Nanobody mutations at the surface of an aspartyl protease

The target is an aspartyl protease with the sequence: MGTFYIEIGLGDEQGSNWRTLDALVDTGASTTSLPASVLQELGVRPLSTERFRFAQGEVRELPVGYTWIRFAGKEVITQVIFNAEGTSPLLGALALEAAYMAVDPVGQRLIPVEGFLM

The starting nanobody, numbered sequentially along its chain, is: QVQLVESGGGLVQAGDSLRLSCAASGRTSSLHVMAWFRQAPGKEREFVAAIRLRSGSTYYADSVRGRFTISKDNAKNTVNLRMNSLKSEDTAIYYCAATNLIWIDDYGRPEDYNYWGQGTQVTVSS

In silico complex, binder last:
């Protein structure tokens, strides 16, 4: 399964001001991750610190907040990680699930899916 | 350092098509957006089109939407502007621009673009 870039909108907490950027879609990551400066410029507040396991096995605590993300014709509020400068924006699985979207790995695109009520 | 070189300008008649190209060289891996601006004599420089280099998402000024197409080739160092249904008001010097800013809120703001080409003249006679 390949990863691919899409254009996303990143909004402030009120959904009033938006920025656009390219983000890597990676279903191996749960939480959407952005350089802290991008979030700070929009005024997104870190509301808690959460533990994240990195690919090498290291666990770090990173600030997290919640804000609007726009992609594939959808707008959702989702958790965002305030990550180190220089990191590439990453659209994680939680944002995709909130938007009822999945990855089509053959077409390298997002496709709508149905939610489940159990 | 990034250098941008435009090509493909010329004299055409109204209704014709023309294709502009912008070749980027140097440290191009840091670029995130490339765009075309244009300036007619006595007028302000205006935004024409932009493309995000990784996602391929495109943006157009209202005056060219539906007539112009911005694209990138698989080399990622060249951006093209295909201009269809040209009108006399499209006459201008066309400039290629690029930025290393990771995000933009207004693609039509020249101040956000770090690199500029020399321009290529497009003249549309009626």
């Amino acid at each position: 399964m390949g990863t691919f870039y899409i254009e996303i909108g990143l909004g402030d907490e009120q959904g009033s001001n938006w920025r656009t950027l390219d983000a890597l879609v990676d279903t191996g990551a749960s939480t959407t991750s952005l350089p802290a400066s991008v979030l700070q410029e929009l005024g997104v507040r870190p509301l808690s610190t959460e533990r994240f396991r990195f690919a090498q096995g290291e666990v770090r605590e990173l600030p997290v907040g919640y804000t609007w993300i726009r992609f594939a014709g959808k707008e959702v509020i989702t958790q965002v990680i305030f990550n180190a400068e220089g990191t590439s924006p990453l659209l994680g699985a939680l944002a995709l699930e909130a938007a009822y979207m999945a990855v089509d790995p053959v077409g390298q695109r997002l496709i709508p899916v149905e939610g489940f009520l159990m | 350092q990034v250098q941008l070189v435009e090509s493909g300008g010329g004299l055409v008649q109204a209704g014709d098509s023309l294709r502009l190209s912008c070749a980027a060289s140097g440290r191009t891996s840091s670029l995130h957006v490339m765009a075309w601006f244009r300036q007619a004599p006595g007028k302000e420089r205006e935004f024409v089109a932009a493309i995000r280099l990784r996602s391929g998402s495109t943006y157009y000024a209202d005056s060219v939407r539906g007539r112009f197409t911005i694209s990138k080739d698989n080399a990622k160092n060249t951006v093209n502007l295909r201009m269809n249904s040209l009108k006399s008001e499209d006459t201008a010097i066309y400039y290629c621009a690029a930025t290393n800013l990771i995000w933009i809120d207004d693609y039509g703001r020249p101040e956000d673009y770090n690199y500029w080409g020399q321009g290529t003249q497009v003249t549309v006679s009626s």

All structures and effects on binding are computed, and none has been tested by experiment.

Step 1. With L53V and S55N in CDR2, predicted affinity is lower than for the starting design, which remains the reference. Binder Ser55 lies against target Tyr5, Ile6 and Glu7 and hydrogen bonds to Asp22, which binder Leu53 only grazes. The variant cannot be placed reliably. Asparagine may be too large for the serine's niche, although either mutation could be responsible.

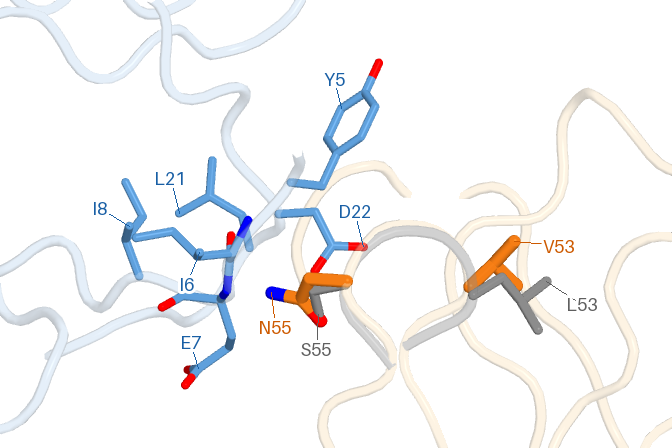
L53V and S55N laid onto the earlier pose near target Tyr5, Glu7 and Asp22, with old side chains gray, new ones orange and target residues blue. Dashes in these pictures mark polar contacts in a single prediction; some don't hold up in repeat predictions, and the text doesn't count them.

Step 2. W103Y in CDR3 is predicted to be tolerated, with no real gain, and is not kept. Both rings rest against target Arg19, Val38 and Glu41, and the tyrosine adds a hydrogen bond to Glu41. That bond may compensate for the smaller aromatic surface.

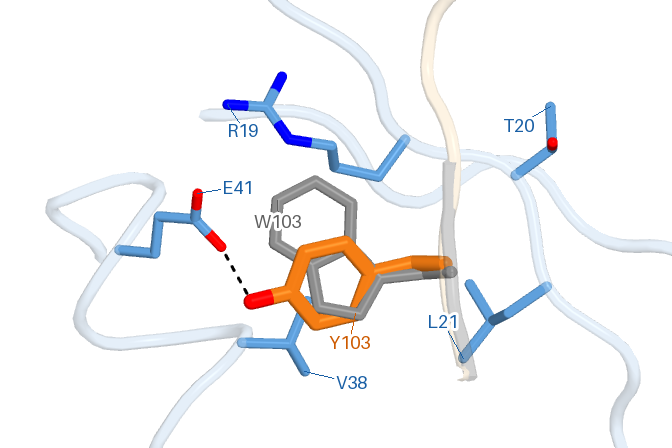
W103Y beside target Arg19, Val38 and Glu41.

Step 3. I104L and D105Y leave predicted affinity about the same, so the reference stands. Binder residue 104 holds target Thr20 through backbone hydrogen bonds, which leucine preserves. Binder Tyr105 leans on target Arg19, where aspartate made only glancing contact, and binder Ile102 now reaches target Leu21. The extra packing brings no evident benefit.

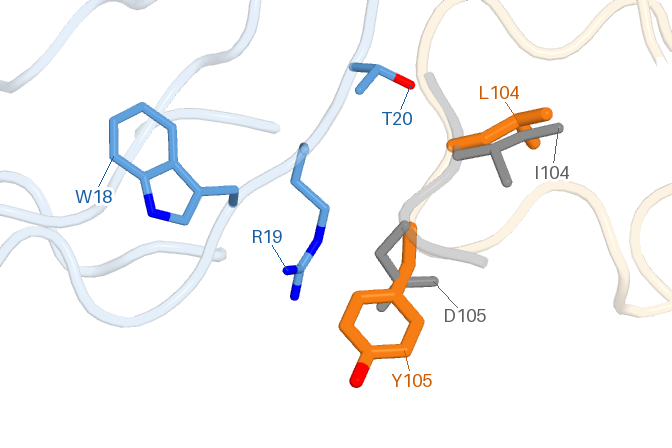
I104L and D105Y beside target Trp18, Arg19 and Thr20.

Step 4. Together, I102Y and W103Y are expected to enhance affinity greatly, and both enter the reference. Binder Ile102 touched target Pro89, whereas Tyr102 spreads across the nonpolar side chains of target Leu21, Pro35 and Val38. Binder Tyr103 again hydrogen bonds to target Glu41 and now also meets Leu21. Since W103Y alone was neutral, the gain depends on Tyr102, perhaps because the two neighboring rings cover this hydrophobic patch together.

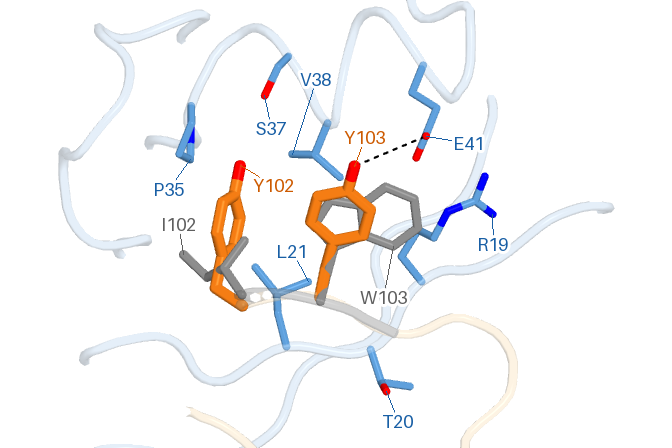
I102Y and W103Y with target Leu21, Pro35, Val38 and Glu41.

Step 5. Y103F is strongly disfavored by the calculation and is discarded. It removes only the hydroxyl through which binder Tyr103 bonds to target Glu41, yet no dependable model of the complex results. The bond therefore seems important for a ring of this size. The original tryptophan did without it, possibly owing to its broader surface.

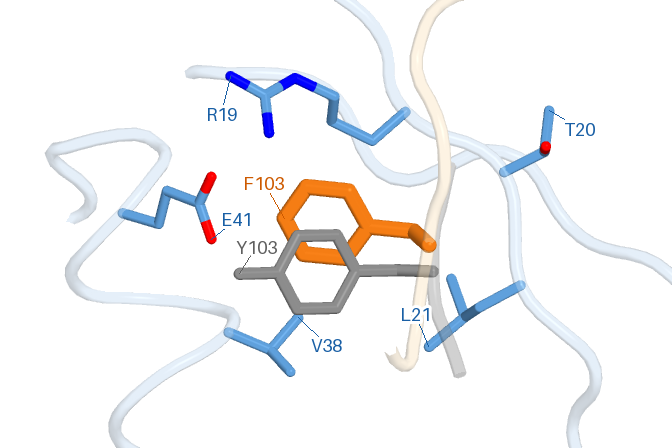
Y103F among target Arg19, Leu21, Val38 and Glu41.

Step 6. The pair S57R and Y102T is predicted to be severely damaging and is dropped. In the reference, binder Ser57 touches target Glu7, and binder Tyr102 covers target Leu21, Pro35 and Val38. Threonine is probably too short to span that patch, but the variant's placement is uncertain and the bulky arginine may also contribute.

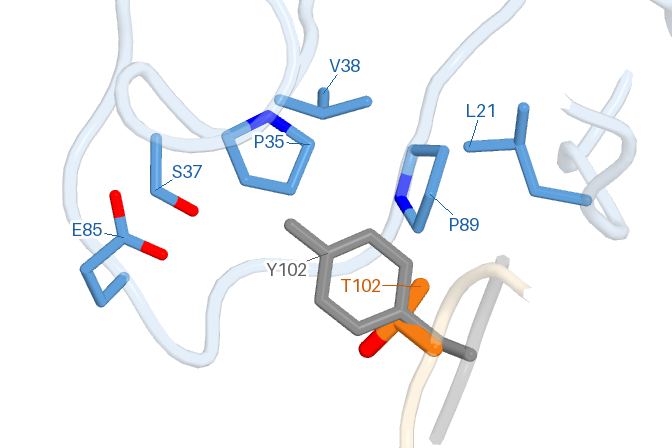
Y102T facing target Leu21, Pro35 and Val38.

Step 7. Predicted affinity is much lower with Y103Q and I104H, and neither is retained. Binder Gln103 merely brushes target Arg19 and Thr20, giving up the ring's packing and its bond to Glu41. Binder His104 loses the backbone hydrogen bonds to target Thr20. This stretch of CDR3 appears to loosen as a whole, and a new bond from binder Arg54 to target Tyr5 does not compensate.

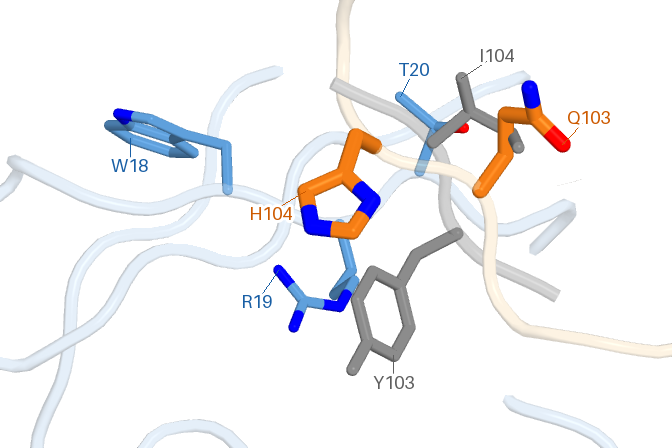
Y103Q and I104H near target Trp18, Arg19 and Thr20, with the old binder laid onto the new pose.

Step 8. Combining Y103F with Y107P is expected to reduce affinity sharply, leaving the reference unchanged. The two binder tyrosines had hydrogen bonded to target Glu41 and Thr20, respectively, and the variant has no trustworthy binding geometry. Proline could distort the loop, but Y103F alone was already very costly, so the effect of Y107P is unclear.

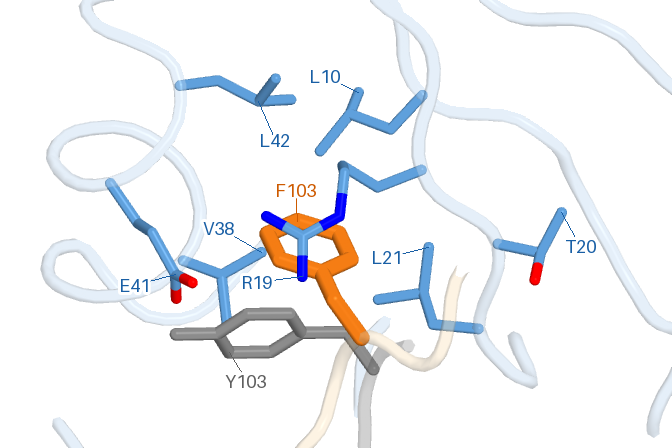
Y103F with target Arg19, Val38, Glu41 and Leu42.

Step 9. S55N on its own is heavily disfavored by the calculation and is set aside. Binder Ser55 fits against target Tyr5 and Ile6 while bonding to Asp22, and with asparagine the complex is no longer modeled with confidence. Both side chains can form hydrogen bonds, so size or geometry is the likelier problem, consistent with step 1.

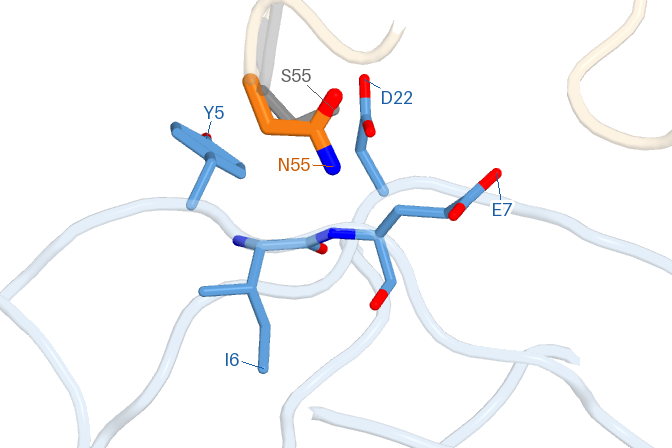
S55N laid onto the earlier pose beside target Tyr5, Ile6, Glu7 and Asp22.

Step 10. S55R and Y59K are predicted to be highly damaging and are not carried forward. They replace the binder serine bonded to target Asp22 and the binder tyrosine bonded to target Glu7. Positive charges might seem suited to these acidic partners, but no convincing complex emerges. Charge attraction probably cannot make up for the loss of a close fit.

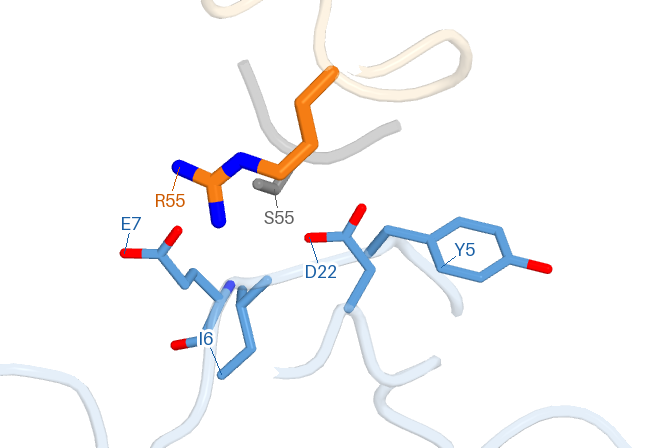
S55R near target Tyr5, Ile6, Glu7 and Asp22.

Step 11. I104N gives higher predicted affinity and joins the reference. Binder Asn104 makes the same backbone hydrogen bonds to target Thr20 as isoleucine did, so these contacts do not explain the gain. The position evidently has no need of a hydrophobic side chain.

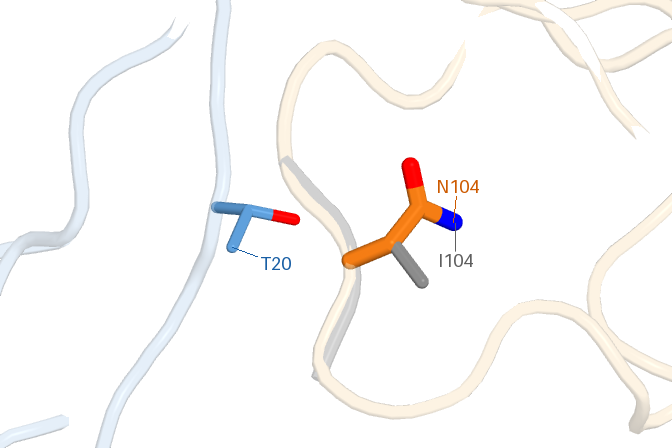
I104N next to target Thr20.

Step 12. Y103F, now alongside binder Asn104, is expected to reduce affinity greatly and is rejected. Binder Phe103 makes a backbone hydrogen bond with target Thr20 but loses the tyrosine's packing and its bond to Glu41. Binder Tyr102 also loses its contact with target Pro35 and a hydrogen bond to Ser37. The hydroxyl at binder position 103 may thus help seat both rings.

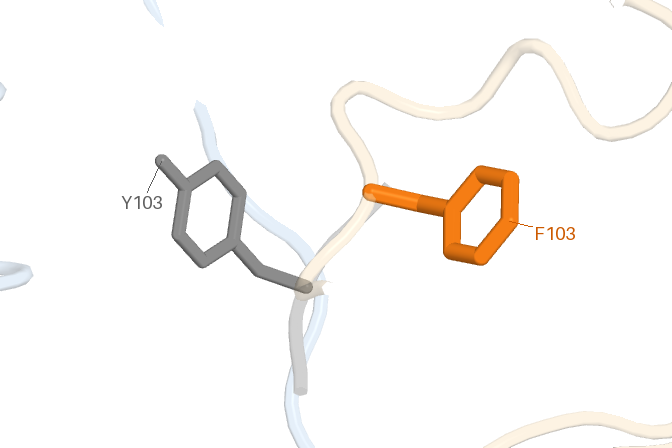
Y103F with the old binder laid onto the new pose and no target residue near enough to be drawn.

Step 13. For N104L with Y107T, predicted affinity is far lower, and the reference holds. Binder Leu104 retains only part of the backbone bonding to target Thr20, while the short binder Thr107 loses the tyrosine's hydrogen bond to that residue. In CDR2, binder Arg52 shifts its salt bridge from target Asp22 to Glu7. A weaker hold on Thr20 is a plausible cause, though the two mutations cannot be separated.

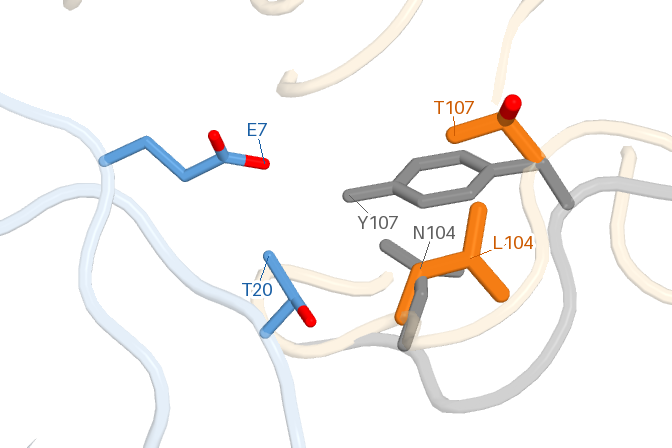
N104L and Y107T with target Glu7 and Thr20.

Step 14. Y102F and D112N are favored by the calculation, and the variant becomes the reference. Binder Phe102 gives up the hydrogen bond to target Ser37 but stays on Leu21, Pro35 and Val38 and adds Pro89, a nonpolar setting that suits a phenyl ring. Binder Ser55 also regains contact with target Tyr5. Binder residue 112 makes no lasting target contact in either form, although removing its charge could still contribute.

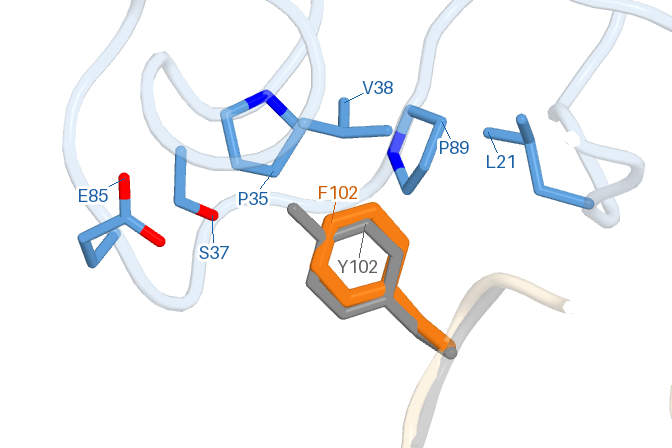
Y102F among target Leu21, Pro35, Ser37, Val38 and Pro89.

Step 15. F102Y with G108S is predicted to be about neutral and is not adopted. Binder Tyr102 recovers the bond to target Ser37 and loses contact with Pro89, while binder residue 108 has no stable target partner before or after. The two rings seem nearly interchangeable, which cautions against crediting the previous gain to phenylalanine alone.

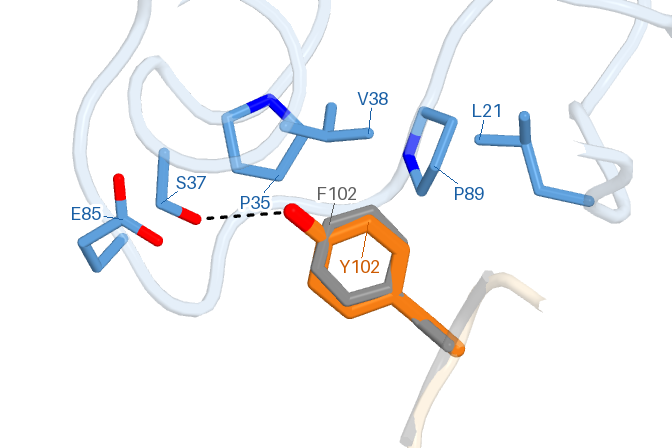
F102Y among target Leu21, Pro35, Ser37, Val38 and Pro89.

The best design is that of step 14, carrying I102F, W103Y, I104N and D112N relative to the start. Its predicted affinity is far higher than the starting nanobody's, and its interface is modeled with confidence.

Its sequence is: QVQLVESGGGLVQAGDSLRLSCAASGRTSSLHVMAWFRQAPGKEREFVAAIRLRSGSTYYADSVRGRFTISKDNAKNTVNLRMNSLKSEDTAIYYCAATNLFYNDDYGRPENYNYWGQGTQVTVSS

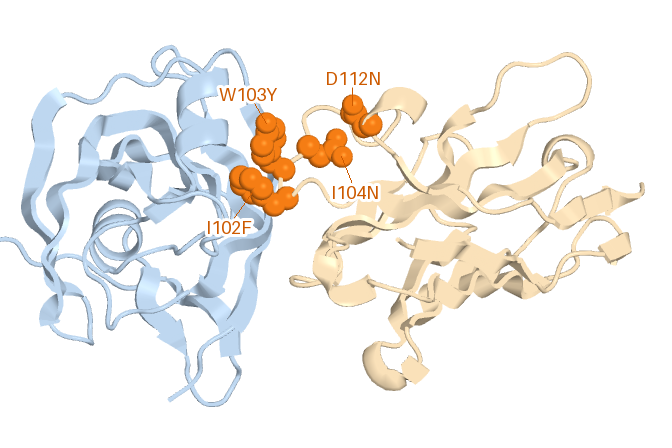
The final complex, with the target pale blue, the binder pale orange and side chains that differ from the start as orange spheres.

Against this target, the predictions favor two adjacent aromatic residues in CDR3. Binder position 102 does best with phenylalanine or tyrosine over target Leu21, Pro35 and Val38, and binder position 103 with a tyrosine that reaches target Glu41. Binder Asn104 and Tyr107 are favored around target Thr20, the former bonding through its backbone. In CDR2, the models support keeping the small binder Ser55, along with Arg52, Arg54, Ser57 and Tyr59, which together engage target Tyr5, Glu7 and Asp22. They disfavor larger side chains at binder position 55 and phenylalanine at 103. On the less direct evidence of paired mutations, they also argue against removing the rings at binder positions 59, 102, 103 and 107.